The target is the sigma 54 modulation protein YhbH from Legionella londiniensis.

Target sequence: MQIQINPGNQVHGYQYVAKEIEAQLTKKLHRFEGYITRIEVHVEDDHQKTGENDKRCLLEARLKHHQPVVASDTAPSYKEAINGAIDKLKRALDSTIGRLSNNG

Starting nanobody, numbered sequentially along the chain: QVQLQESGGGLVQAGGSLRLSCAVSGSISSFLYTGWYRQAPGKQREFVASIILFGSTNYRDSVKGRFTISRDNAKNTVYLQMNSLKPEDTAVYYCNAVSSFNRGGPGPDNYWGQGTQVTVSS

Computed backbone of the complex, before any changes:
Amino acid sequence: MQIQINPGNQVHGYQYVAKEIEAQLTKKLHRFEGYITRIEVHVEDDHQKTGENDKRCLLEARLKHHQPVVASDTAPSYKEAINGAIDKLKRALDSTIGRLSNNG
Amino acid sequence: QVQLQESGGGLVQAGGSLRLSCAVSGSISSFLYTGWYRQAPGKQREFVASIILFGSTNYRDSVKGRFTISRDNAKNTVYLQMNSLKPEDTAVYYCNAVSSFNRGGPGPDNYWGQGTQVTVSS
């Protein structure tokens, strides 16, 4: 399972933030490793603030034999947005892949 | 606008200790990355330590075991505890915070403090 964090690698501290997000994804999505080829991660601050939910995380999981699965969340902090997006992704993957396991 | 203010620098004898503080205007939980860099005269600025949004820490090899980075989210402050100081640690220490990554364009999402001088005498 490869993990790519966007945008690119020229920002101070990028390598450390990317490494920490990669560790979180690897740990929390471990049971899906056999199905996922790559995860693309987009983390951003919405500069057009409309209250308290201005941090956004979007995850795109590319699967071996299925269309990509996308999940996102917004929250007041990056930690909450990332965790929320991971939880939504896990639910979408369980729905897609869990049917195969139950039928098998 | 985000402002970073360092404090706690000074003159100390080798083997001594100092604790640096970086007060952040606004919420420290809004940053992807906070850390410390240093610059000695005639040298390039170098990484010292960082603390990331889920709490992992990173250190320059030469300071591992002597320096500890931490943060207090309620006080919006990042700390660098420096123990067993050596003359080689003499530098201006800068606080750094990153609020977002650029998405293919320039952006001022990388903030630096003014610096605080640390001088370690032999």
């Amino acid at each position: 399972m490869q993990i790519q964090i966007n945008p690119g690698n020229q920002v101070h501290g990028y390598q450390y933030v990317a490494k920490e997000i990669e560790a979180q994804l690897t740990k929390k999505l471990h049971r899906f490793e056999g199905y996922i080829t790559r995860i693309e991660v987009h983390v951003e601050d919405d500069h057009q603030k409309t209250g308290e939910n201005d941090k956004r995380c979007l995850l795109e999981a590319r699967l071996k034999h299925h269309q990509p699965v996308v999940a996102s969340d917004t929250a007041p902090s990056y930690k909450e947005a990332i965790n929320g997006a991971i939880d939504k992704l896990k639910r979408a993957l369980d729905s897609t892949i869990g049917r195969l396991s139950n039928n098998g | 606008q985000v402002q970073l203010q360092e404090s706690g620098g000074g003159l100390v004898q080798a083997g001594g200790s100092l604790r640096l503080s970086c007060a952040v205007s606004g919420s420290i939980s809004s940053f992807l990355y906070t850390g410390w860099y240093r610059q000695a005269p005639g040298k390039q600025r170098e990484f010292v330590a960082s603390i990331i949004l889920f709490g992992s820490t990173n250190y320059r090899d030469s300071v591992k075991g002597r320096f500890t980075i931490s943060r207090d989210n309620a006080k919006n402050t990042v700390y660098l505890q420096m123990n067993s100081l050596k003359p080689e640690d003499t530098a201006v220490y800068y606080c750094n915070a990153v609020s977002s990554f650029n998405r293919g364009g320039p952006g001022p999402d990388n903030y630096w403090g003014q610096g605080t001088q640390v001088t370690v005498s032999s």

All structures and outcomes described here were computed, and none was confirmed by experiment.

The first mutant combined L32A and Y33T in CDR1 with G104L in CDR3. L32 lay against the target's V17 and Y78, Y33 against its G13 and Y16, and G104 had no lasting contact. Predicted affinity was far lower, and the model could not place the nanobody reliably. Shrinking two neighboring side chains probably removed useful nonpolar surface, although G104L may have contributed. The starting design remained the incumbent, the best design so far.

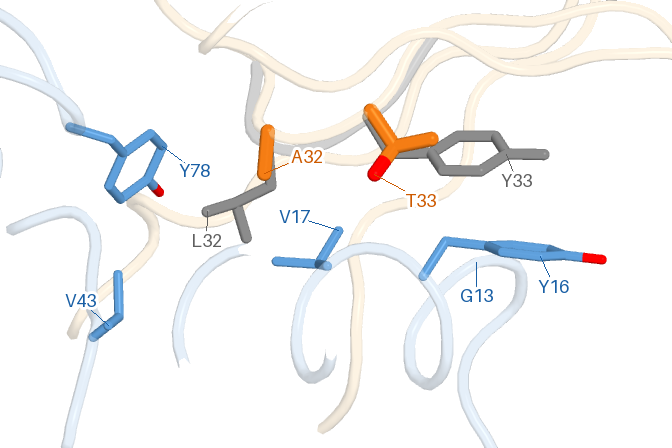
L32A and Y33T overlaid on the earlier pose near target G13, Y16, V17 and Y78, with old side chains gray, new ones orange and target residues blue. The close-ups each come from a single predicted structure, whose polar contacts are dashed; the text goes by what most predictions agree on, which may be fewer bonds.

Next came S56H in CDR2, with S100I and D109S in CDR3. S56 hydrogen bonded to the target's E20 through both backbone and side chain, while S100 only grazed target D45 and Y78, and D109 grazed H47. The mutant came out far behind in the prediction, with no dependable binding mode. Histidine may have been too bulky to replace a small hydroxyl beside the E20 carboxylate, but the three effects could not be separated.

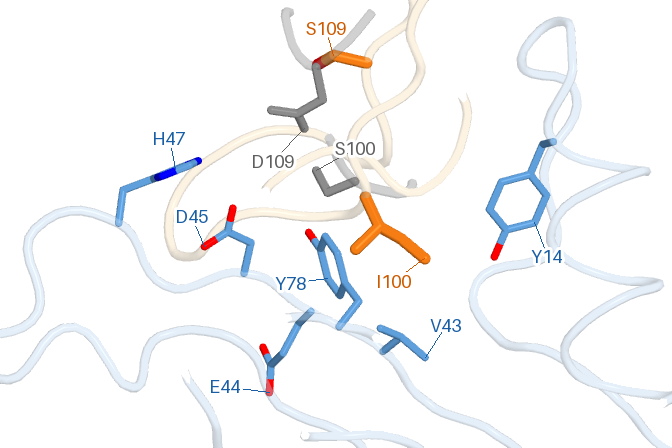
S100I and D109S with target V43, E44, D45, H47 and Y78.

F101Y added a hydroxyl to a CDR3 ring that nestled among the target's P7, V11, Y14 and V17. This mutation alone was predicted to impair binding severely, and it left the pose uncertain. The site was largely nonpolar, and the cost of moving a hydroxyl out of water may have exceeded anything it could recover there.

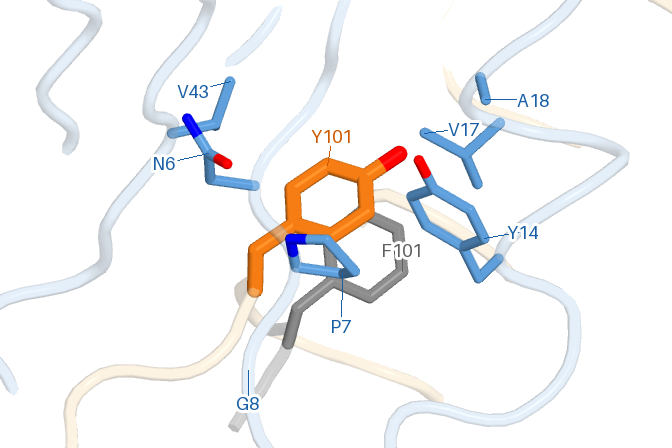
F101Y among target N6, P7, Y14, V17 and A18.

Another mutant carried S30A and L32G in CDR1 and L53Y in CDR2. S30 brushed the target's K55 and Y78, and L32 touched its V17 and Y78. L53 rested against target Y78 and K79 while its backbone bonded to E20. The result was a large predicted loss, and no trustworthy complex emerged. Glycine took away the leucine side chain at 32, and tyrosine may have crowded position 53, so either could have disrupted the fit around the target's Y78.

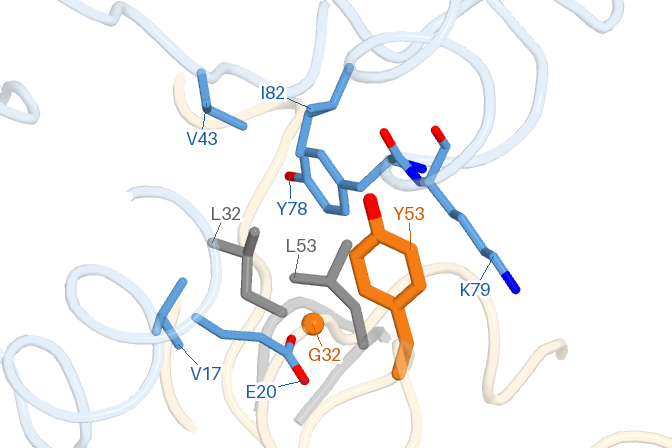
L53Y and L32G superimposed on the earlier pose beside target V17, E20, Y78 and K79.

F54Y altered a CDR2 residue that bridged two target helices, touching E20 and Q24 on one and K79, I82 and N83 on the other, with a backbone hydrogen bond to E20. Predicted affinity fell sharply, and the nanobody had no well-defined position. Since only a hydroxyl had been added, the space between the helices probably suited phenylalanine too closely to accept a longer, more polar ring.

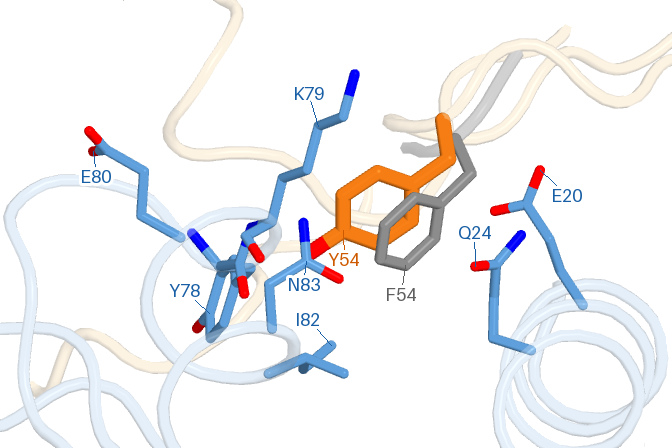
F54Y overlaid on the earlier pose with target E20, Q24, K79, I82 and N83.

The same phenylalanine was then replaced through F54M, together with S99M in CDR3, where the backbone of S99 hydrogen bonded to the target's Y78. This pair also finished far behind in the prediction, without a credible pose. Flexible methionine may have been a poor substitute for a flat ring between the helices, though the added bulk at 99 could equally have been responsible.

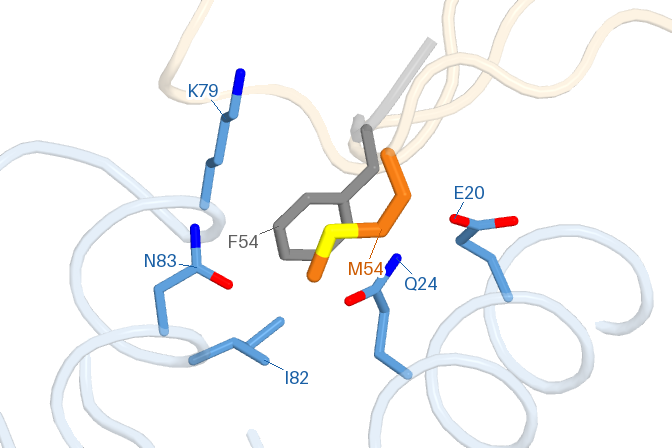
F54M with target E20, Q24, K79, I82 and N83.

I52S changed a CDR2 side chain that lay along a target helix, over Y16, V17 and E20. It was predicted to impair binding greatly, and the model no longer settled on an arrangement. Serine is short and polar, so it most likely left the nonpolar face of Y16 and V17 uncovered.

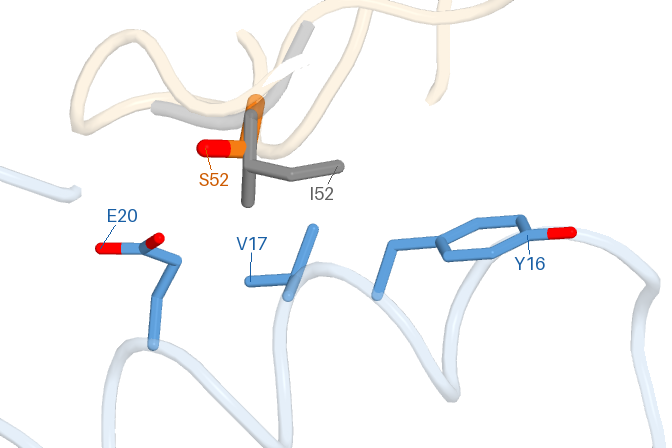
I52S facing target Y16, V17 and E20.

S100A removed a hydroxyl from a CDR3 residue that only skimmed the target's D45 and Y78. Predicted affinity was lower, and the pose became unreliable. Such faint contacts did not explain the loss, although the serine may have helped to shape the loop next to F101.

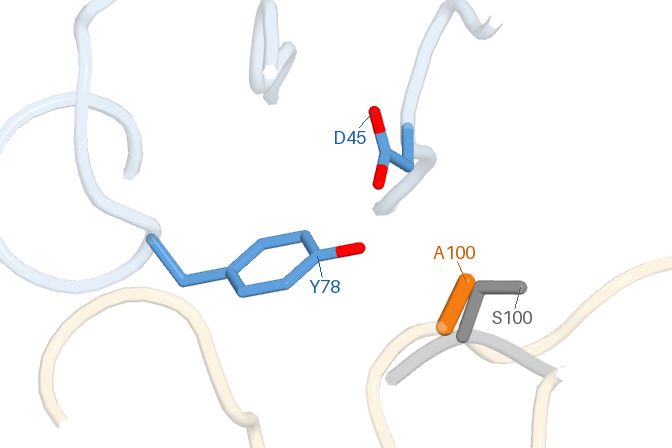
S100A near target D45 and Y78.

I52L was then paired with N110D in CDR3. I52 covered the target's Y16, V17 and E20, and N110 touched H12 in a target loop. The prediction put this mutant about level with the incumbent, which was kept. L52 reached the same residues as isoleucine, suggesting that an aliphatic side chain of this size was sufficient. D110 touched target V11 instead of H12, the binder's R103 met target N9, and its Y33 lost contact with Y16.

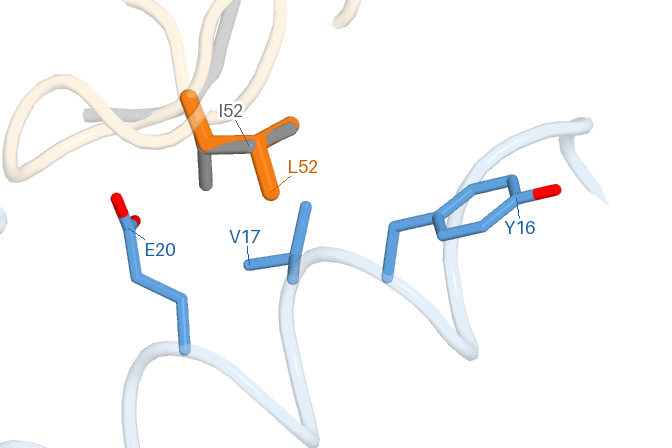
I52L against target Y16, V17 and E20.

I52L appeared again, this time with R103G and N110E. In the incumbent, I52 still lay over target Y16, V17 and E20, N110 touched H12, and R103 in CDR3 had no consistent partner. The combination was predicted to improve binding, and it became the incumbent with all three mutations. L52 kept the helix contacts, while E110 touched target V11 and hydrogen bonded to both the backbone and the side chain of H12. The binder's V98 also reached V11, and Y33 again let go of Y16. Glutamate's extra length over aspartate offered a plausible reason for the difference from the previous mutant, but R103G was not tested separately.

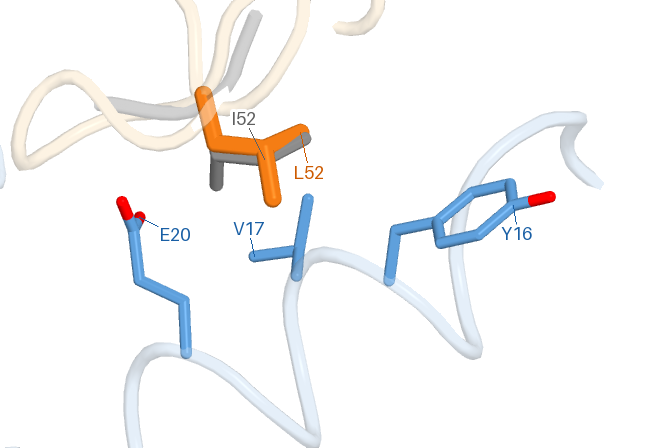
I52L beside target Y16, V17 and E20.

On this background, L53I rearranged the branching of a side chain that leaned on the target's Y78 and K79, at a position whose backbone bonded to E20. The mutant came out ahead in the prediction and was carried forward. I53 preserved those contacts and also reached target I21, so its shape probably fitted better between the helices. Farther away, the binder's F101 gained a backbone-to-backbone hydrogen bond with target N9, D109 also bonded to N9, and E110 lost touch with V11.

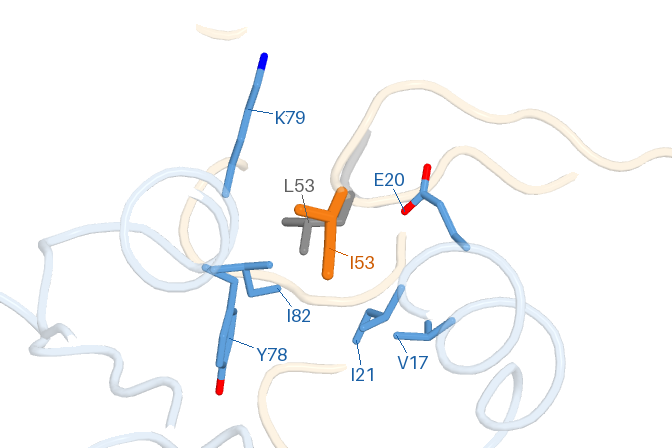
L53I among target E20, I21, Y78, K79 and I82.

P106G and D109N were tried together in CDR3, where P106 rested on the target's H47 and D109 bonded to its N9. Predicted affinity was essentially unchanged, and the incumbent stayed. G106 retained only a glancing contact with H47, and N109 merely brushed N9 and V11. The weakened interactions apparently contributed little.

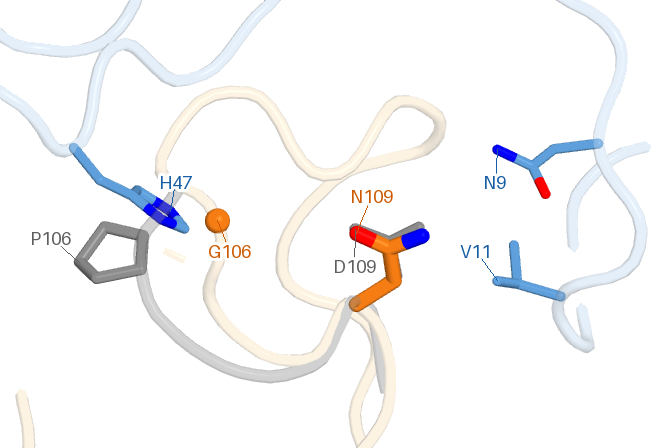
D109N and P106G with target N9, V11 and H47.

The next mutant combined L32I, I53V and S56I. L32 touched the target's V17 and Y78, I53 sat against I21, Y78 and K79, and S56 offered its hydroxyl to E20. A large predicted loss followed, and the binding mode was unresolved. Although two of the mutations looked conservative, one changed a side chain's branching and the other shortened its reach. The third removed a hydrogen bond donor beside E20, and any of them could have mattered.

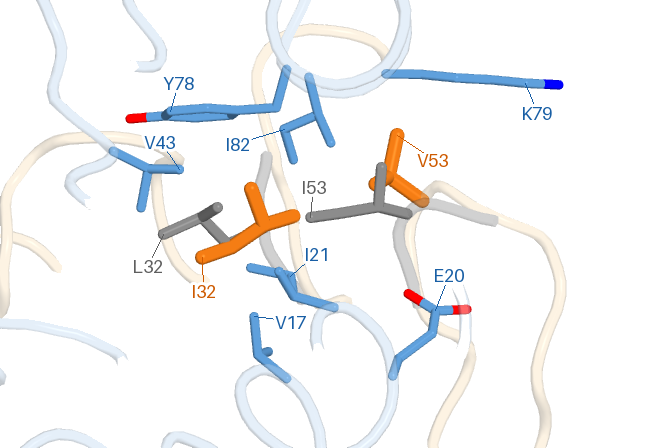
L32I and I53V superimposed on the earlier pose near target V17, I21, Y78 and K79.

P106G was then tested alone, again replacing the proline that lay against target H47. It made no appreciable difference to predicted binding and was not adopted. Glycine scarcely reached H47, which supported the view that this contact was dispensable. Comparison with the double mutant suggested that D109N had also been close to neutral.

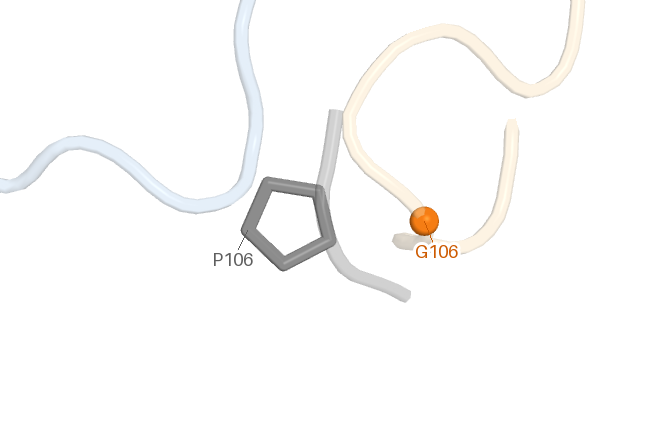
P106G, with the earlier binder overlaid on the new pose and no target residue near enough to draw.

V98N, N102D and G105D all fell in CDR3. V98 touched the target's V11, N102 lightly met its N9, V43 and E44, and G105 grazed H47. This mutant was predicted to impair binding heavily, and the model found no convincing placement. Asparagine made a nonpolar contact polar, while the aspartates brought negative charge toward the target strand carrying E44 and D45. Both were plausible causes, but neither was isolated.

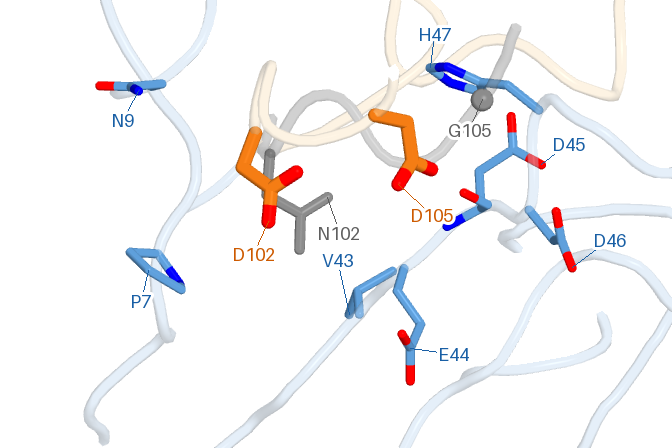
N102D and G105D near target N9, V43, E44, D45 and H47.

F101Y returned alongside F31L and G103F. F101 lay among the target's V11, Y14 and V17 and bonded to N9 through its backbone, whereas F31 in CDR1 only brushed target Y78 and G103 brushed N9. Predicted affinity was much lower, although this time a pose was obtained. Y101 stayed in the nonpolar site and hydrogen bonded to the backbone of target H12 and Y14, but lost its bonding to N9. F103 met target N6 and V43, L31 still grazed Y78, and F54 reached N83. Meanwhile, the binder's L32 lost target V17, I53 lost I21, and D109 lost its bond to N9. Accommodating the new side chains may have shifted the nanobody, so that new contacts came at the expense of better ones. Tyrosine at 101 was a likely contributor, given its earlier result alone.

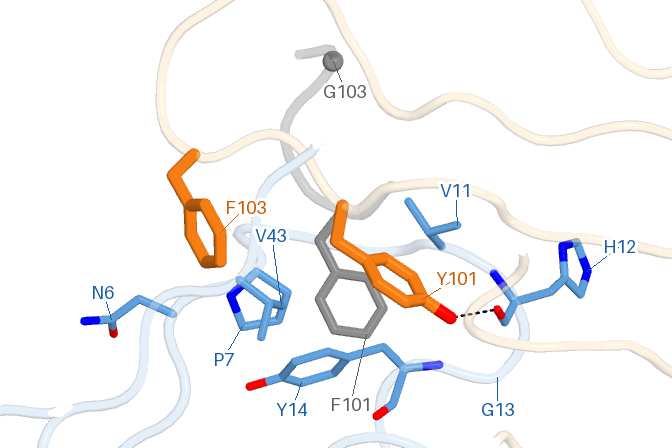
F101Y and G103F with target N6, P7, V11, H12, Y14 and V43.

G104S and P108E changed two CDR3 residues that had no persistent contact with the target. The pair gave a predicted gain and became the incumbent. Neither new side chain engaged the target steadily, but the surroundings of target H12 changed: the binder's Y33 settled against it, and framework Y37 and CDR3 N96 hydrogen bonded to it. In exchange, E110 lost its bond to the H12 side chain, D109 its bond to N9, and F101 its backbone-to-backbone bond with N9. Replacing glycine and proline alters the conformations open to a loop, so the benefit was probably indirect, and it could not be assigned to either mutation.

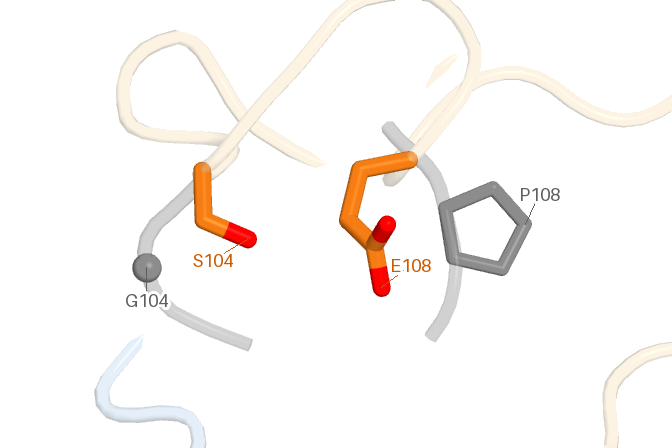
G104S and P108E, with the earlier binder overlaid on the new pose and no target residue within drawing range.

G55M put a side chain on a CDR2 glycine whose backbone hydrogen bonded to the target's E20. The mutant fell behind in the prediction. M55 kept that bond but added no contact, and the binder's I53 lost target I21. Glycine may have allowed a turn geometry that positioned the neighboring side chains well.

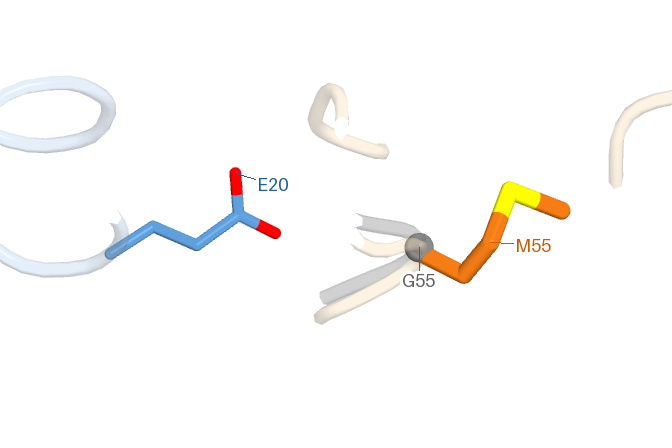
G55M beside target E20.

I53K introduced a positive charge where isoleucine contacted the target's I21, Y78 and K79 and bonded to E20 through its backbone. Predicted affinity dropped steeply, and no reliable pose remained. Despite the nearby acidic E20, lysine probably suited this site poorly, because it brought a charge into nonpolar packing and close to the target's own K79.

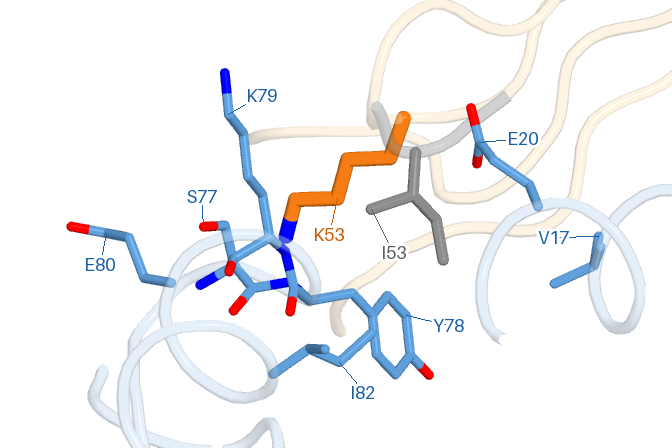
I53K overlaid on the earlier pose with target V17, E20, Y78, K79 and I82.

The best design overall carried I52L, L53I, R103G, G104S, P108E and N110E. It came out far ahead of the starting nanobody in the prediction, with moderate confidence in the modelled interface.

Final sequence: QVQLQESGGGLVQAGGSLRLSCAVSGSISSFLYTGWYRQAPGKQREFVASILIFGSTNYRDSVKGRFTISRDNAKNTVYLQMNSLKPEDTAVYYCNAVSSFNGSGPGEDEYWGQGTQVTVSS

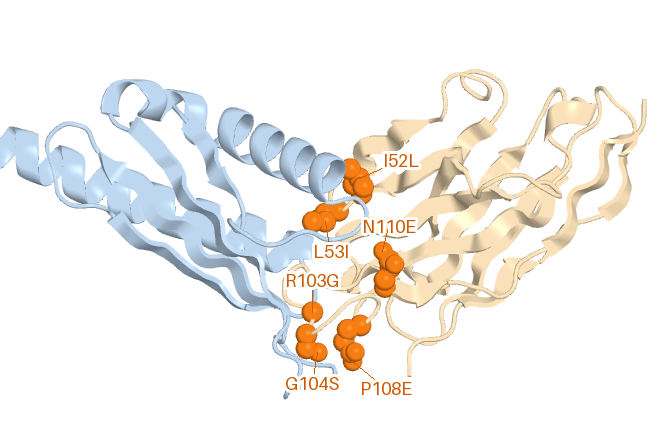
The whole final complex, with the target pale blue, the binder pale orange and the side chains that differ from the start as orange spheres.

Against this target, the predictions favored a CDR2 closely fitted to two helices. The backbone of binder residues 53 to 56 and the hydroxyl of S56 bonded to target E20, with glycine preferred to methionine at 55. Position 52 needed an aliphatic side chain, leucine or isoleucine, over target Y16 and V17. Isoleucine did best at 53, against target I21, Y78 and K79, and phenylalanine at 54, between target Q24 and I82. The binder's L32 and Y33 completed the cover around target V17, though they were only ever changed alongside other residues.

In CDR3, the predictions favored serine at 100 and phenylalanine at 101, the latter among target V11, Y14 and V17. They also favored designs with polar partners for target H12, supplied first by E110 and later by Y37 and N96. Positions 106 and 109 tolerated the changes tried on the improved background, and the loop around 104 and 108 offered a predicted gain without direct contact. The mutations to avoid were those that put a hydroxyl on either phenylalanine at 54 or 101, a small polar residue at 52, or a lysine at 53. With less certainty, the predictions also argued against shrinking 32 and 33, enlarging 56, or adding acidic residues near the target's E44 and D45.